The target was the ribonuclease P protein component: MLAKENRLKKKNDFARVMASGGMAGGPWLVLRFVKNQLEVSRAGFVCSKKTAKRAVDRNRIKRQLRESMRRVWLEMATGYDLVLIVRTPLMGQPFDEIQAALEKLLKKARLLKNNN

The starting antibody Fv, with VH and VL each numbered sequentially, was: VH: EVQLQESGPSLVKPSQTLSLTCSVTGDSLTSAGWSWIRKFPGNKLEYMGYITRRRPPEYHPSLKSRISITRDTSKNQYYLQLNSVTTEDTATYYCARMGDGYWGQGTSVTVSS VL: DIVLTQSPATLSVTPGDSVSLSCRASQSIGLELHWYQQKSHESPRLLIKYASESMSGIPSRFSGSGSGTDFTLSINSVETEDFGMYFCQQILSDPYTFGGGTKLEIK

Folding the sequences together gives this model.
């Protein structure tokens, strides 16, 4: 699980990232990201009822994304607030594919320390 | 409560290097980003650059060739060095903690022959 | 560089008046705008972060609004301690530029 200080939680912080942030899109996920003036990065996860009707399914994909982000966290640029938005094709995919999709998106957004 | 204090010379000759120190108490340099801002005569503010723990310093493009921001975490101080100054560098210089608006009192620097 | 244009440059008012100070960005900055107050012989004080979020201890008569390119700092019923300079700053991208300021002065 992602550490407490690395979780984006406040409604206003989500709204800020959505209003101000850059965007990188893929078939399974959309990433929004903006500098936060902190020493740490923070990540939040969105899965709407339109994407998955059942709360158990929404909670499951959010847990999988949090674990995927935790595994890449040391390779992440610092000082960004990120929002990851789940798209319908991501639902039900194997964890390894979810993690690969996340890493590809972070590279596309140039949010990895060694972004070669 | 965090406090920042600028120190350094109040008068510098053209073509010389301006060197300023920001001393920080009540917080660690490694917990935040730290910036230098200057205020020109006529009340214009310029964000000069900043330093963080994990990234190289970022500088205003117009200053990039002659500015350096460094730190000494053991003294809890960070520094501004501005090379090849001209009279246009006359300003009040502030240090500040990023993100929450804690600024030092400022130090007035005049560049004059 | 993102340019911030503040208007008016000077605003002369009587205590008790309500005023609006404008900051316009040369390109969209979302909500990435701070408002500062600087009184004579003092350091700048952060009033509003991220366009509308008031800092702790700021009187409720101060409020911020706007997004994108157009931002407003409102002061409802100006008090004598409010006179001084007001600056906006964008924090979307380096360099984190400031506006030219609005001087709020007694009429």

Every structure and every verdict on binding here was computed, and none was measured.

## Mutant 1: VH Gly33→Thr

With VH Gly33→Thr, in CDR-H1, predicted affinity fell sharply. The glycine had hydrogen-bonded through its backbone to target Glu39, whereas the mutant could not be placed on the target with confidence. Threonine branches right beside the main chain and may have disturbed that bond, although this was only an inference.

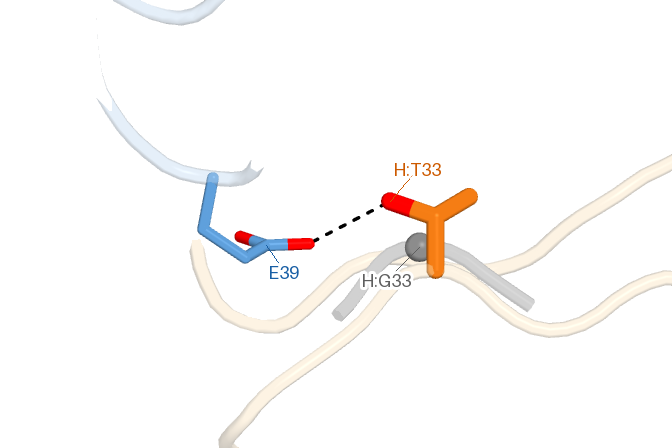
VH Gly33→Thr beside target Glu39, with the old residue in gray, the new side chain in orange and the target in blue. Each close-up shows one of several predicted models, with close polar atoms joined by dashes; some don't hold up in repeat predictions, and the text doesn't count them.

## Mutant 2: VL Leu31→Ile

The CDR-L1 mutation VL Leu31→Ile came out far behind the starting design in the prediction. Leucine had rested against Ala19 on a target helix, with its backbone hydrogen-bonded to target Ser20. Isoleucine gave no reliable binding geometry. The two residues are equally large and similarly hydrophobic, so the position of the branch probably mattered.

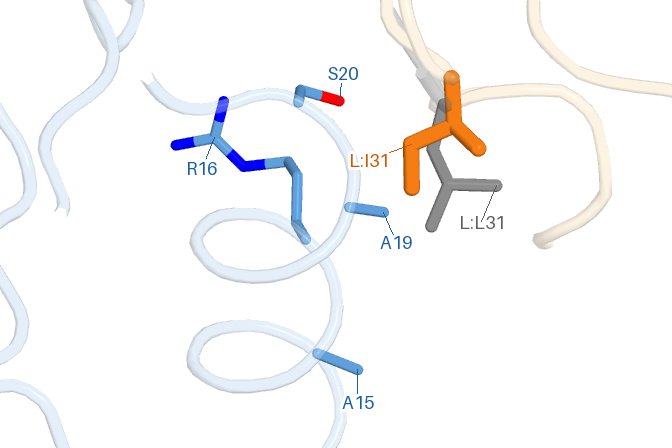
VL Leu31→Ile with target Ala15, Arg16, Ala19 and Ser20.

## Mutant 3: VL Glu32→His

VL Glu32→His, also in CDR-L1, was much less likely to bind than the starting design, by the model. Glutamate had lain against target Arg16, Ser20 and Val34, forming a salt bridge to the arginine and a hydrogen bond to the serine. With histidine, no convincing complex emerged. A rigid ring may have been unable to follow the path of the flexible glutamate to those partners.

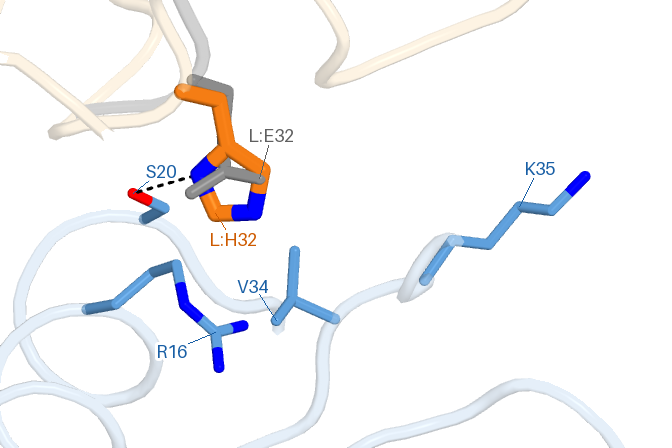
VL Glu32→His among target Arg16, Ser20, Val34 and Lys35.

## Mutant 4: VH Ser31→Lys

Predicted affinity rose with VH Ser31→Lys, in CDR-H1, and this mutant became the best design so far. Serine had only grazed target Glu39, and lysine did no more, so direct contacts did not explain the gain. One possibility was longer-range attraction between the new positive charge and the glutamate, which needs no fixed salt bridge.

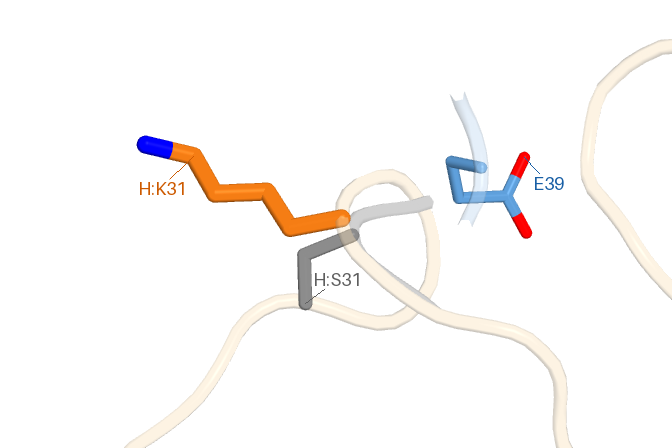
VH Ser31→Lys near target Glu39.

## Mutant 5: VH Arg53→Ser

Adding VH Arg53→Ser, in CDR-H2, was predicted to strengthen binding, and it was carried forward with VH Lys31. Arginine had hydrogen-bonded to target Glu39 through its backbone alone. Serine kept that bond and added another to the same residue, while neighboring VH Arg54 gained packing against target Thr78. A short hydroxyl side chain can reach a carboxylate already held by the backbone, and that fit apparently counted for more than arginine's charge.

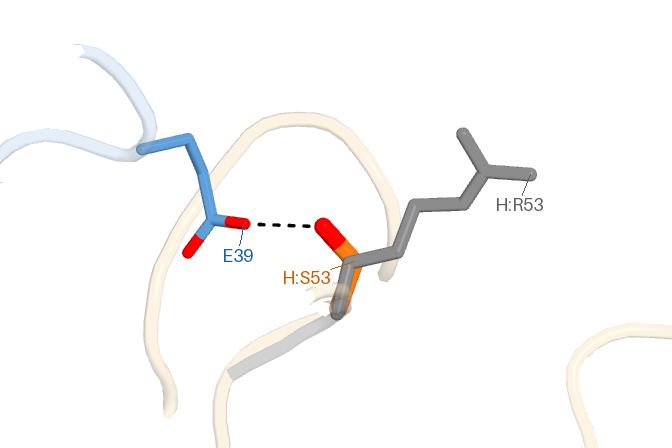
VH Arg53→Ser next to target Glu39.

## Mutant 6: VL Gly30→Pro

VL Gly30→Pro, in CDR-L1, caused a large decrease in predicted affinity from the best design so far. Glycine had made only glancing contact with target Ala19 and Ser20, yet its replacement left the antibody without a dependable placement. Glycine permits backbone angles that other residues resist, so it may have shaped the loop that presented VL Leu31 and Glu32.

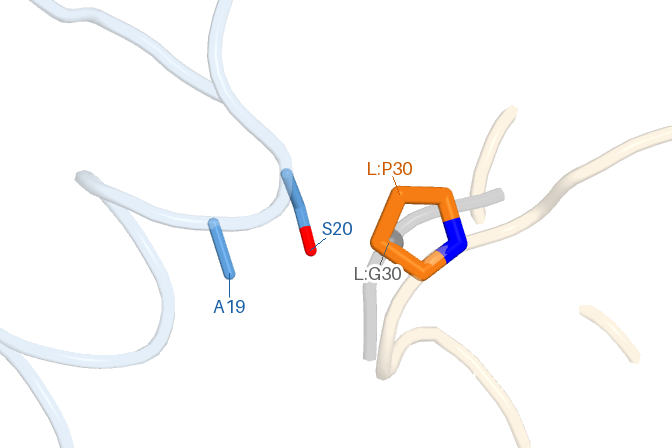
VL Gly30→Pro opposite target Ala19 and Ser20.

## Mutant 7: VH Gly99→Asn

In CDR-H3, VH Gly99→Asn came out behind in the prediction and was not kept. Where glycine had just brushed target Gln37, asparagine packed against both Gln37 and Leu38, and VH Glu58 gained a salt bridge to target Lys35. However, the backbone hydrogen bond from VH Gly33 to target Glu39 disappeared. The added side chain seemed to gain contacts at the expense of the surrounding fit.

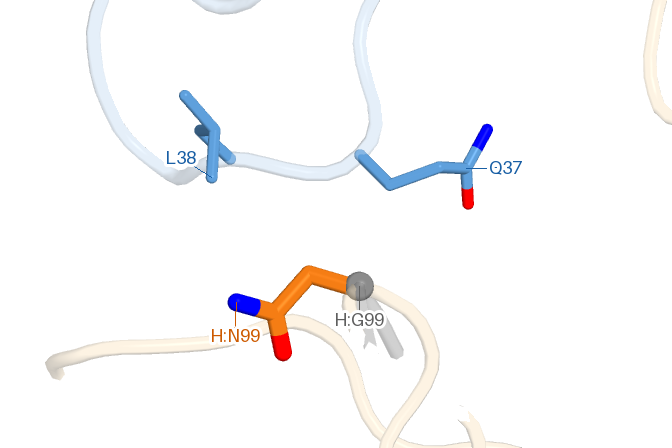
VH Gly99→Asn with target Gln37 and Leu38.

## Mutant 8: VH Ala32→Asp

By the model, VH Ala32→Asp in CDR-H1 made the antibody far less likely to bind. Alanine had sat at the edge of contact with target Glu39. The mutant docked differently, with aspartate lightly touching target Gln93 instead. Repulsion between the two carboxylates was a plausible reason for the loss of the earlier arrangement.

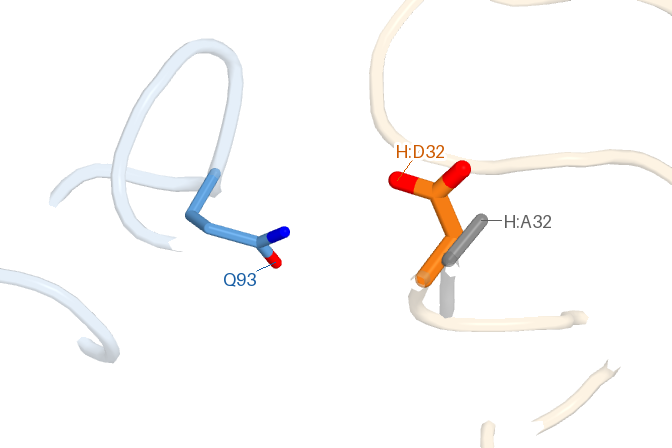
VH Ala32→Asp near target Gln93, with the previous binder superimposed on the new pose.

## Mutant 9: VL Glu32→Tyr

VL Glu32→Tyr was predicted to weaken binding greatly. The glutamate's contacts with target Arg16, Ser20 and Val34 gave way to a complex too uncertain to interpret. Tyrosine was the second ring to fare badly here, which suggested a problem of shape, but both mutations had also removed a negative charge.

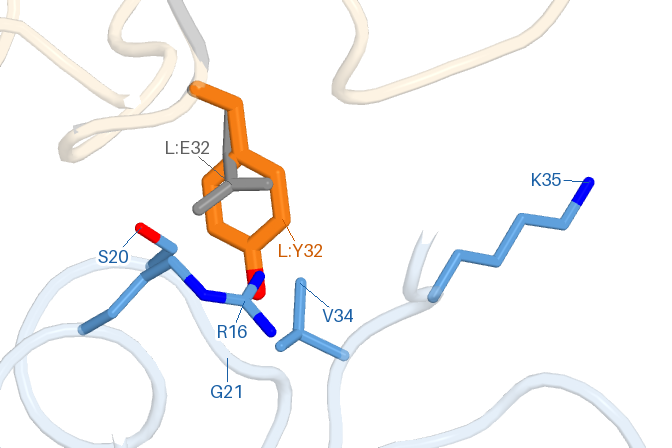
VL Glu32→Tyr, overlaid on the earlier design's pose, with target Arg16, Ser20, Gly21, Val34 and Lys35.

## Mutant 10: VL Glu32→Gln

With VL Glu32→Gln, predicted affinity increased, and the mutation joined VH Lys31 and Ser53 in the best design so far. Glutamine preserved the packing against target Arg16, Ser20 and Val34. It exchanged the Arg16 salt bridge for a hydrogen bond, lost the bond to Ser20 and gained one to the backbone of target Lys35. Elsewhere, VH Arg55 bonded to the backbone of target Leu38 and packed against Thr78, while VL Tyr50 bonded to the backbone of target Asn36.

The negative charge was therefore dispensable. Glutamine has nearly the shape of glutamate, but its amide donates hydrogen bonds as well as accepting them, which probably suited a site offering both an arginine and exposed backbone.

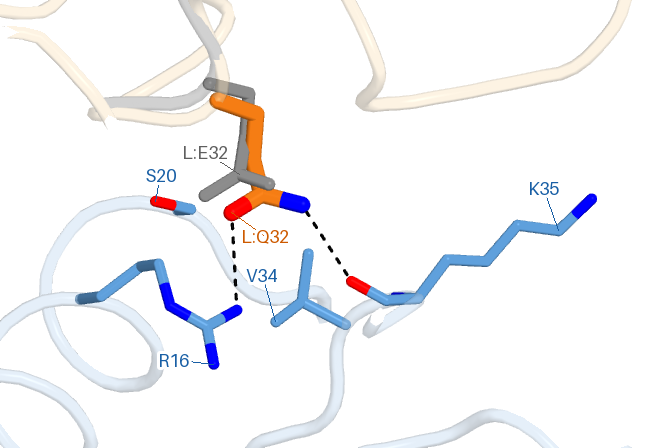
VL Glu32→Gln among target Arg16, Ser20, Val34 and Lys35.

## Mutant 11: VL Gly30→Asn

VL Gly30→Asn came out far behind the best design so far in the prediction. In place of glycine's faint contact with target Ala19 and Ser20, there was no trustworthy docking at all. Asparagine is far more accommodating than proline, so the shared result suggested that this position needed either glycine's flexibility or its lack of a side chain.

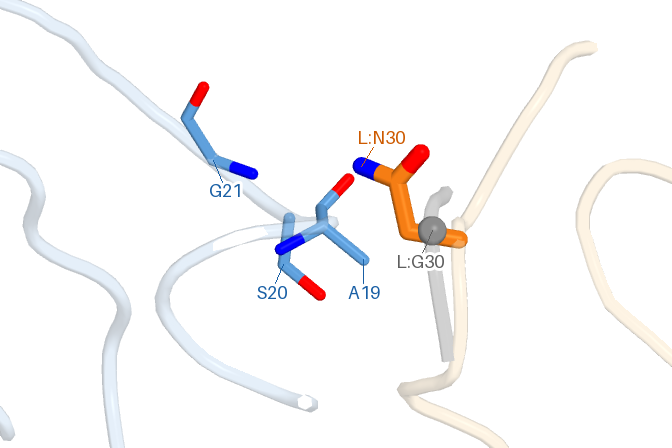
VL Gly30→Asn opposite target Ala19, Ser20 and Gly21.

## Mutant 12: VH Gly99→Asn

When VH Gly99→Asn was tried again, now alongside VL Gln32, predicted affinity fell steeply. Glycine had skimmed target Gln37, and this time asparagine merely skimmed Gln37 and Leu38. Three hydrogen bonds to the target were lost: VH Arg55 to the Leu38 backbone, VL Tyr50 to the Asn36 backbone and VL Tyr96 to Gln37. In both settings, asparagine appeared to unsettle the antibody's hold on this target loop.

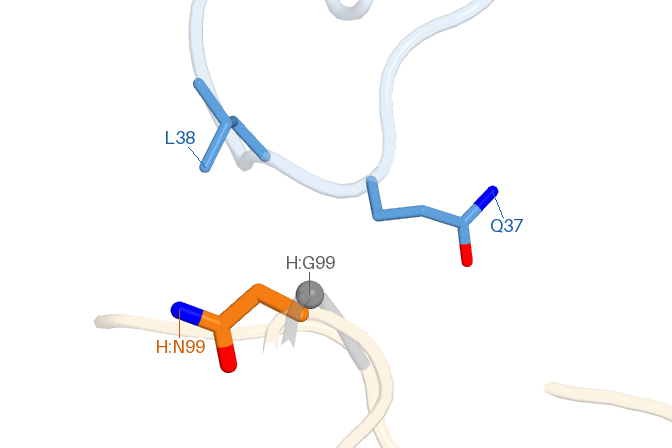
VH Gly99→Asn beside target Gln37 and Leu38.

## Mutant 13: VL Tyr50→Gln

The CDR-L2 mutation VL Tyr50→Gln was predicted to weaken binding severely. Tyrosine had leaned on target Arg16 and hydrogen-bonded to the backbone of target Asn36. Glutamine still packed against the arginine but lacked the backbone bond, and VL Gln32 lost its own bond to Arg16. A flat aromatic ring may have steadied the long arginine side chain in a way that a flexible amide could not.

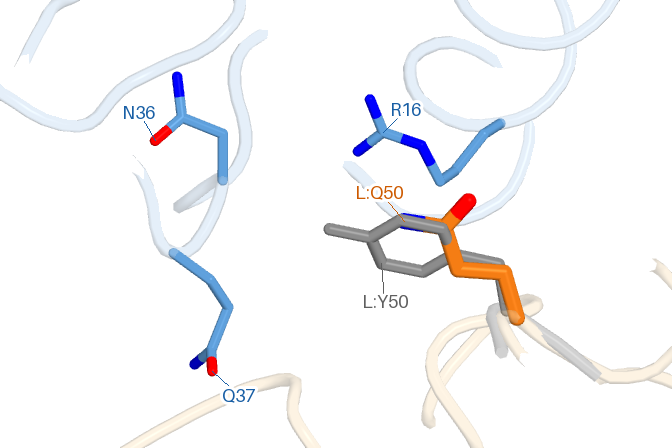
VL Tyr50→Gln with target Arg16, Asn36 and Gln37.

## Mutant 14: VH Gly101→Gln

VH Gly101→Gln, in CDR-H3, left predicted affinity about the same and was not adopted. Glycine had made no consistent contact with the target. Glutamine hydrogen-bonded to target Gln37, and VH Gly99 gained a backbone-to-backbone bond with the same residue. Polar groups give up bonds to water when they pair, which may explain why the additions brought no clear benefit.

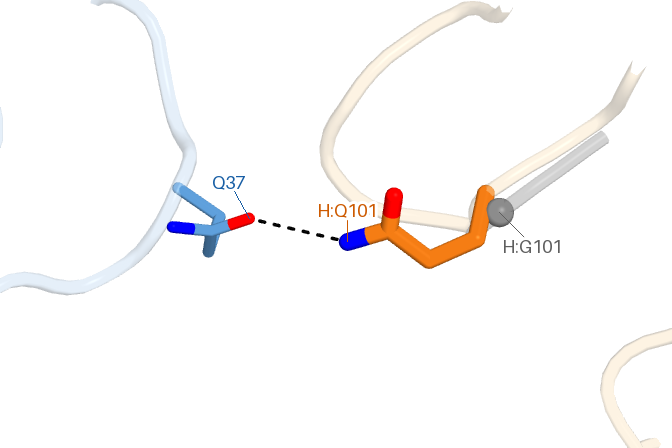
VH Gly101→Gln near target Gln37.

## Mutant 15: VL Tyr50→His

VL Tyr50→His came out roughly level in the prediction, so tyrosine stayed. Histidine retained the packing against target Arg16 but not the hydrogen bond to the backbone of target Asn36. Glutamine at this position had lost the same bond and fared far worse, so the ring seemed to matter more than the hydroxyl.

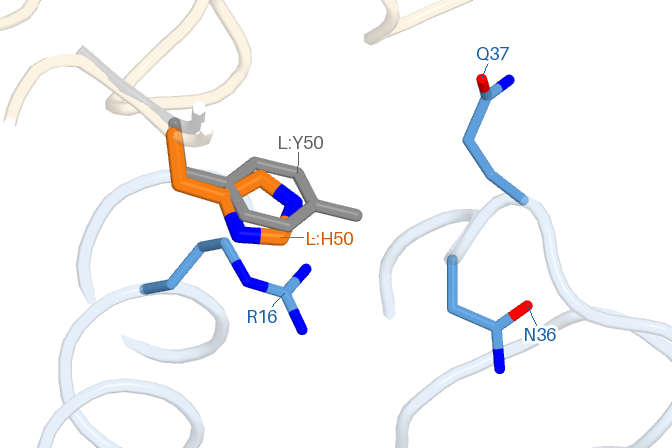
VL Tyr50→His with target Arg16, Asn36 and Gln37.

## Mutant 16: VH Gly33→Leu

The VH Gly33→Leu mutant was about as likely to bind as the best design so far, by the model, and was not carried forward. Glycine's backbone bond to target Glu39 was replaced by leucine packing against target Gln37, Leu38 and Glu39. VH Thr52, Arg54 and Arg55 all gained contacts with that glutamate, while VL Tyr50 lost its bond to target Asn36 and VL Tyr96 let go of target Gln37. The gains and losses apparently balanced. Since leucine was tolerated, size alone could not explain the earlier threonine result.

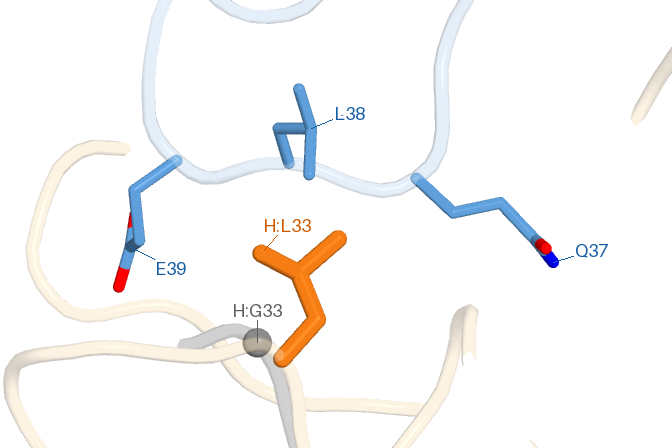
VH Gly33→Leu alongside target Gln37, Leu38 and Glu39.

## Mutant 17: VL Asp94→Ala

Predicted affinity decreased sharply with VL Asp94→Ala, in CDR-L3. Aspartate had formed a salt bridge with target Lys35, whereas alanine had no lasting contact. VH Arg55 also lost its packing against target Thr78, and VL Tyr50 its bond to target Asn36. VH Glu58 paired with the lysine instead and VL Glu53 met target Asn12, but these did not compensate. The original salt bridge may have helped to orient the whole Fv.

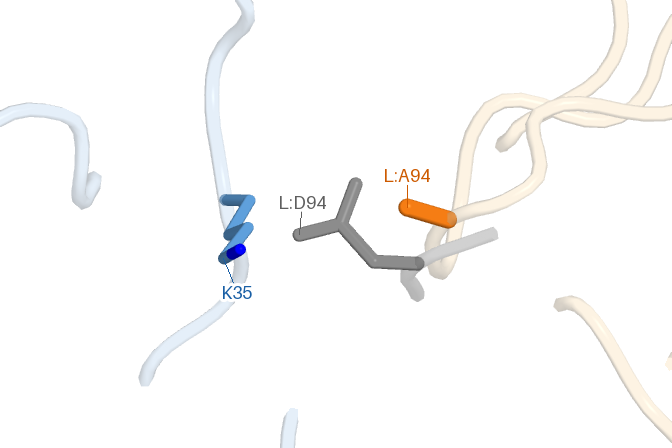
VL Asp94→Ala near target Lys35.

## The best design and its lessons

Mutant 10 was the best design overall, combining VH Ser31→Lys, VH Arg53→Ser and VL Glu32→Gln. It came out far ahead of the starting design in the prediction, with a confidently modelled interface.

Its sequence was: VH: EVQLQESGPSLVKPSQTLSLTCSVTGDSLTKAGWSWIRKFPGNKLEYMGYITSRRPPEYHPSLKSRISITRDTSKNQYYLQLNSVTTEDTATYYCARMGDGYWGQGTSVTVSS VL: DIVLTQSPATLSVTPGDSVSLSCRASQSIGLQLHWYQQKSHESPRLLIKYASESMSGIPSRFSGSGSGTDFTLSINSVETEDFGMYFCQQILSDPYTFGGGTKLEIK

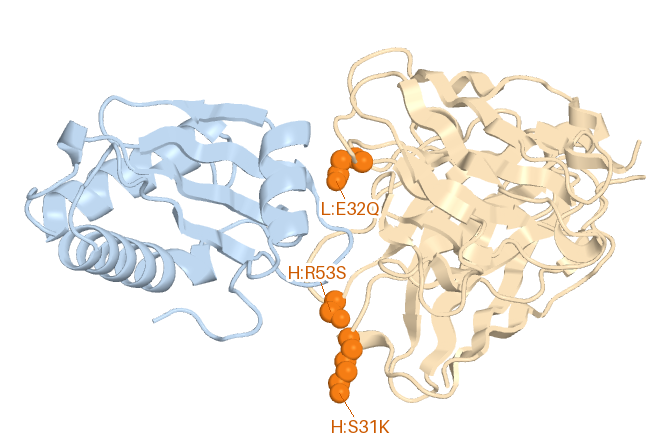
The whole final complex, with the target in pale blue, the binder in pale orange and the side chains that differ from the start as orange spheres.

The predictions favored a binder that held both the target helix around Arg16 and the stretch from Val34 to Glu39. At the helix, they favored glycine at VL 30, leucine at VL 31 against target Ala19, and an aromatic ring at VL 50 against target Arg16. VL 32 linked the two regions and did best with a slender, neutral amide.

Along the stretch, the model favored an acidic side chain at VL 94 for target Lys35, with VL Ile91 and Tyr96 meeting target Gln37. Target Glu39 was best served by a small hydroxyl at VH 53 and a nearby lysine at VH 31, supported by VH Thr52 and the VH Gly33 backbone. VH Arg54 and Arg55 extended the interface to target Thr78.

The predictions argued against rings at VL 32, β-branched residues at VL 31 or VH 33, an acid at VH 32, and the replacements tried for VL Gly30 and VH Gly99. Extra contacts alone did not ensure higher predicted affinity, and the model tended to favor polar mutations that refined the existing fit.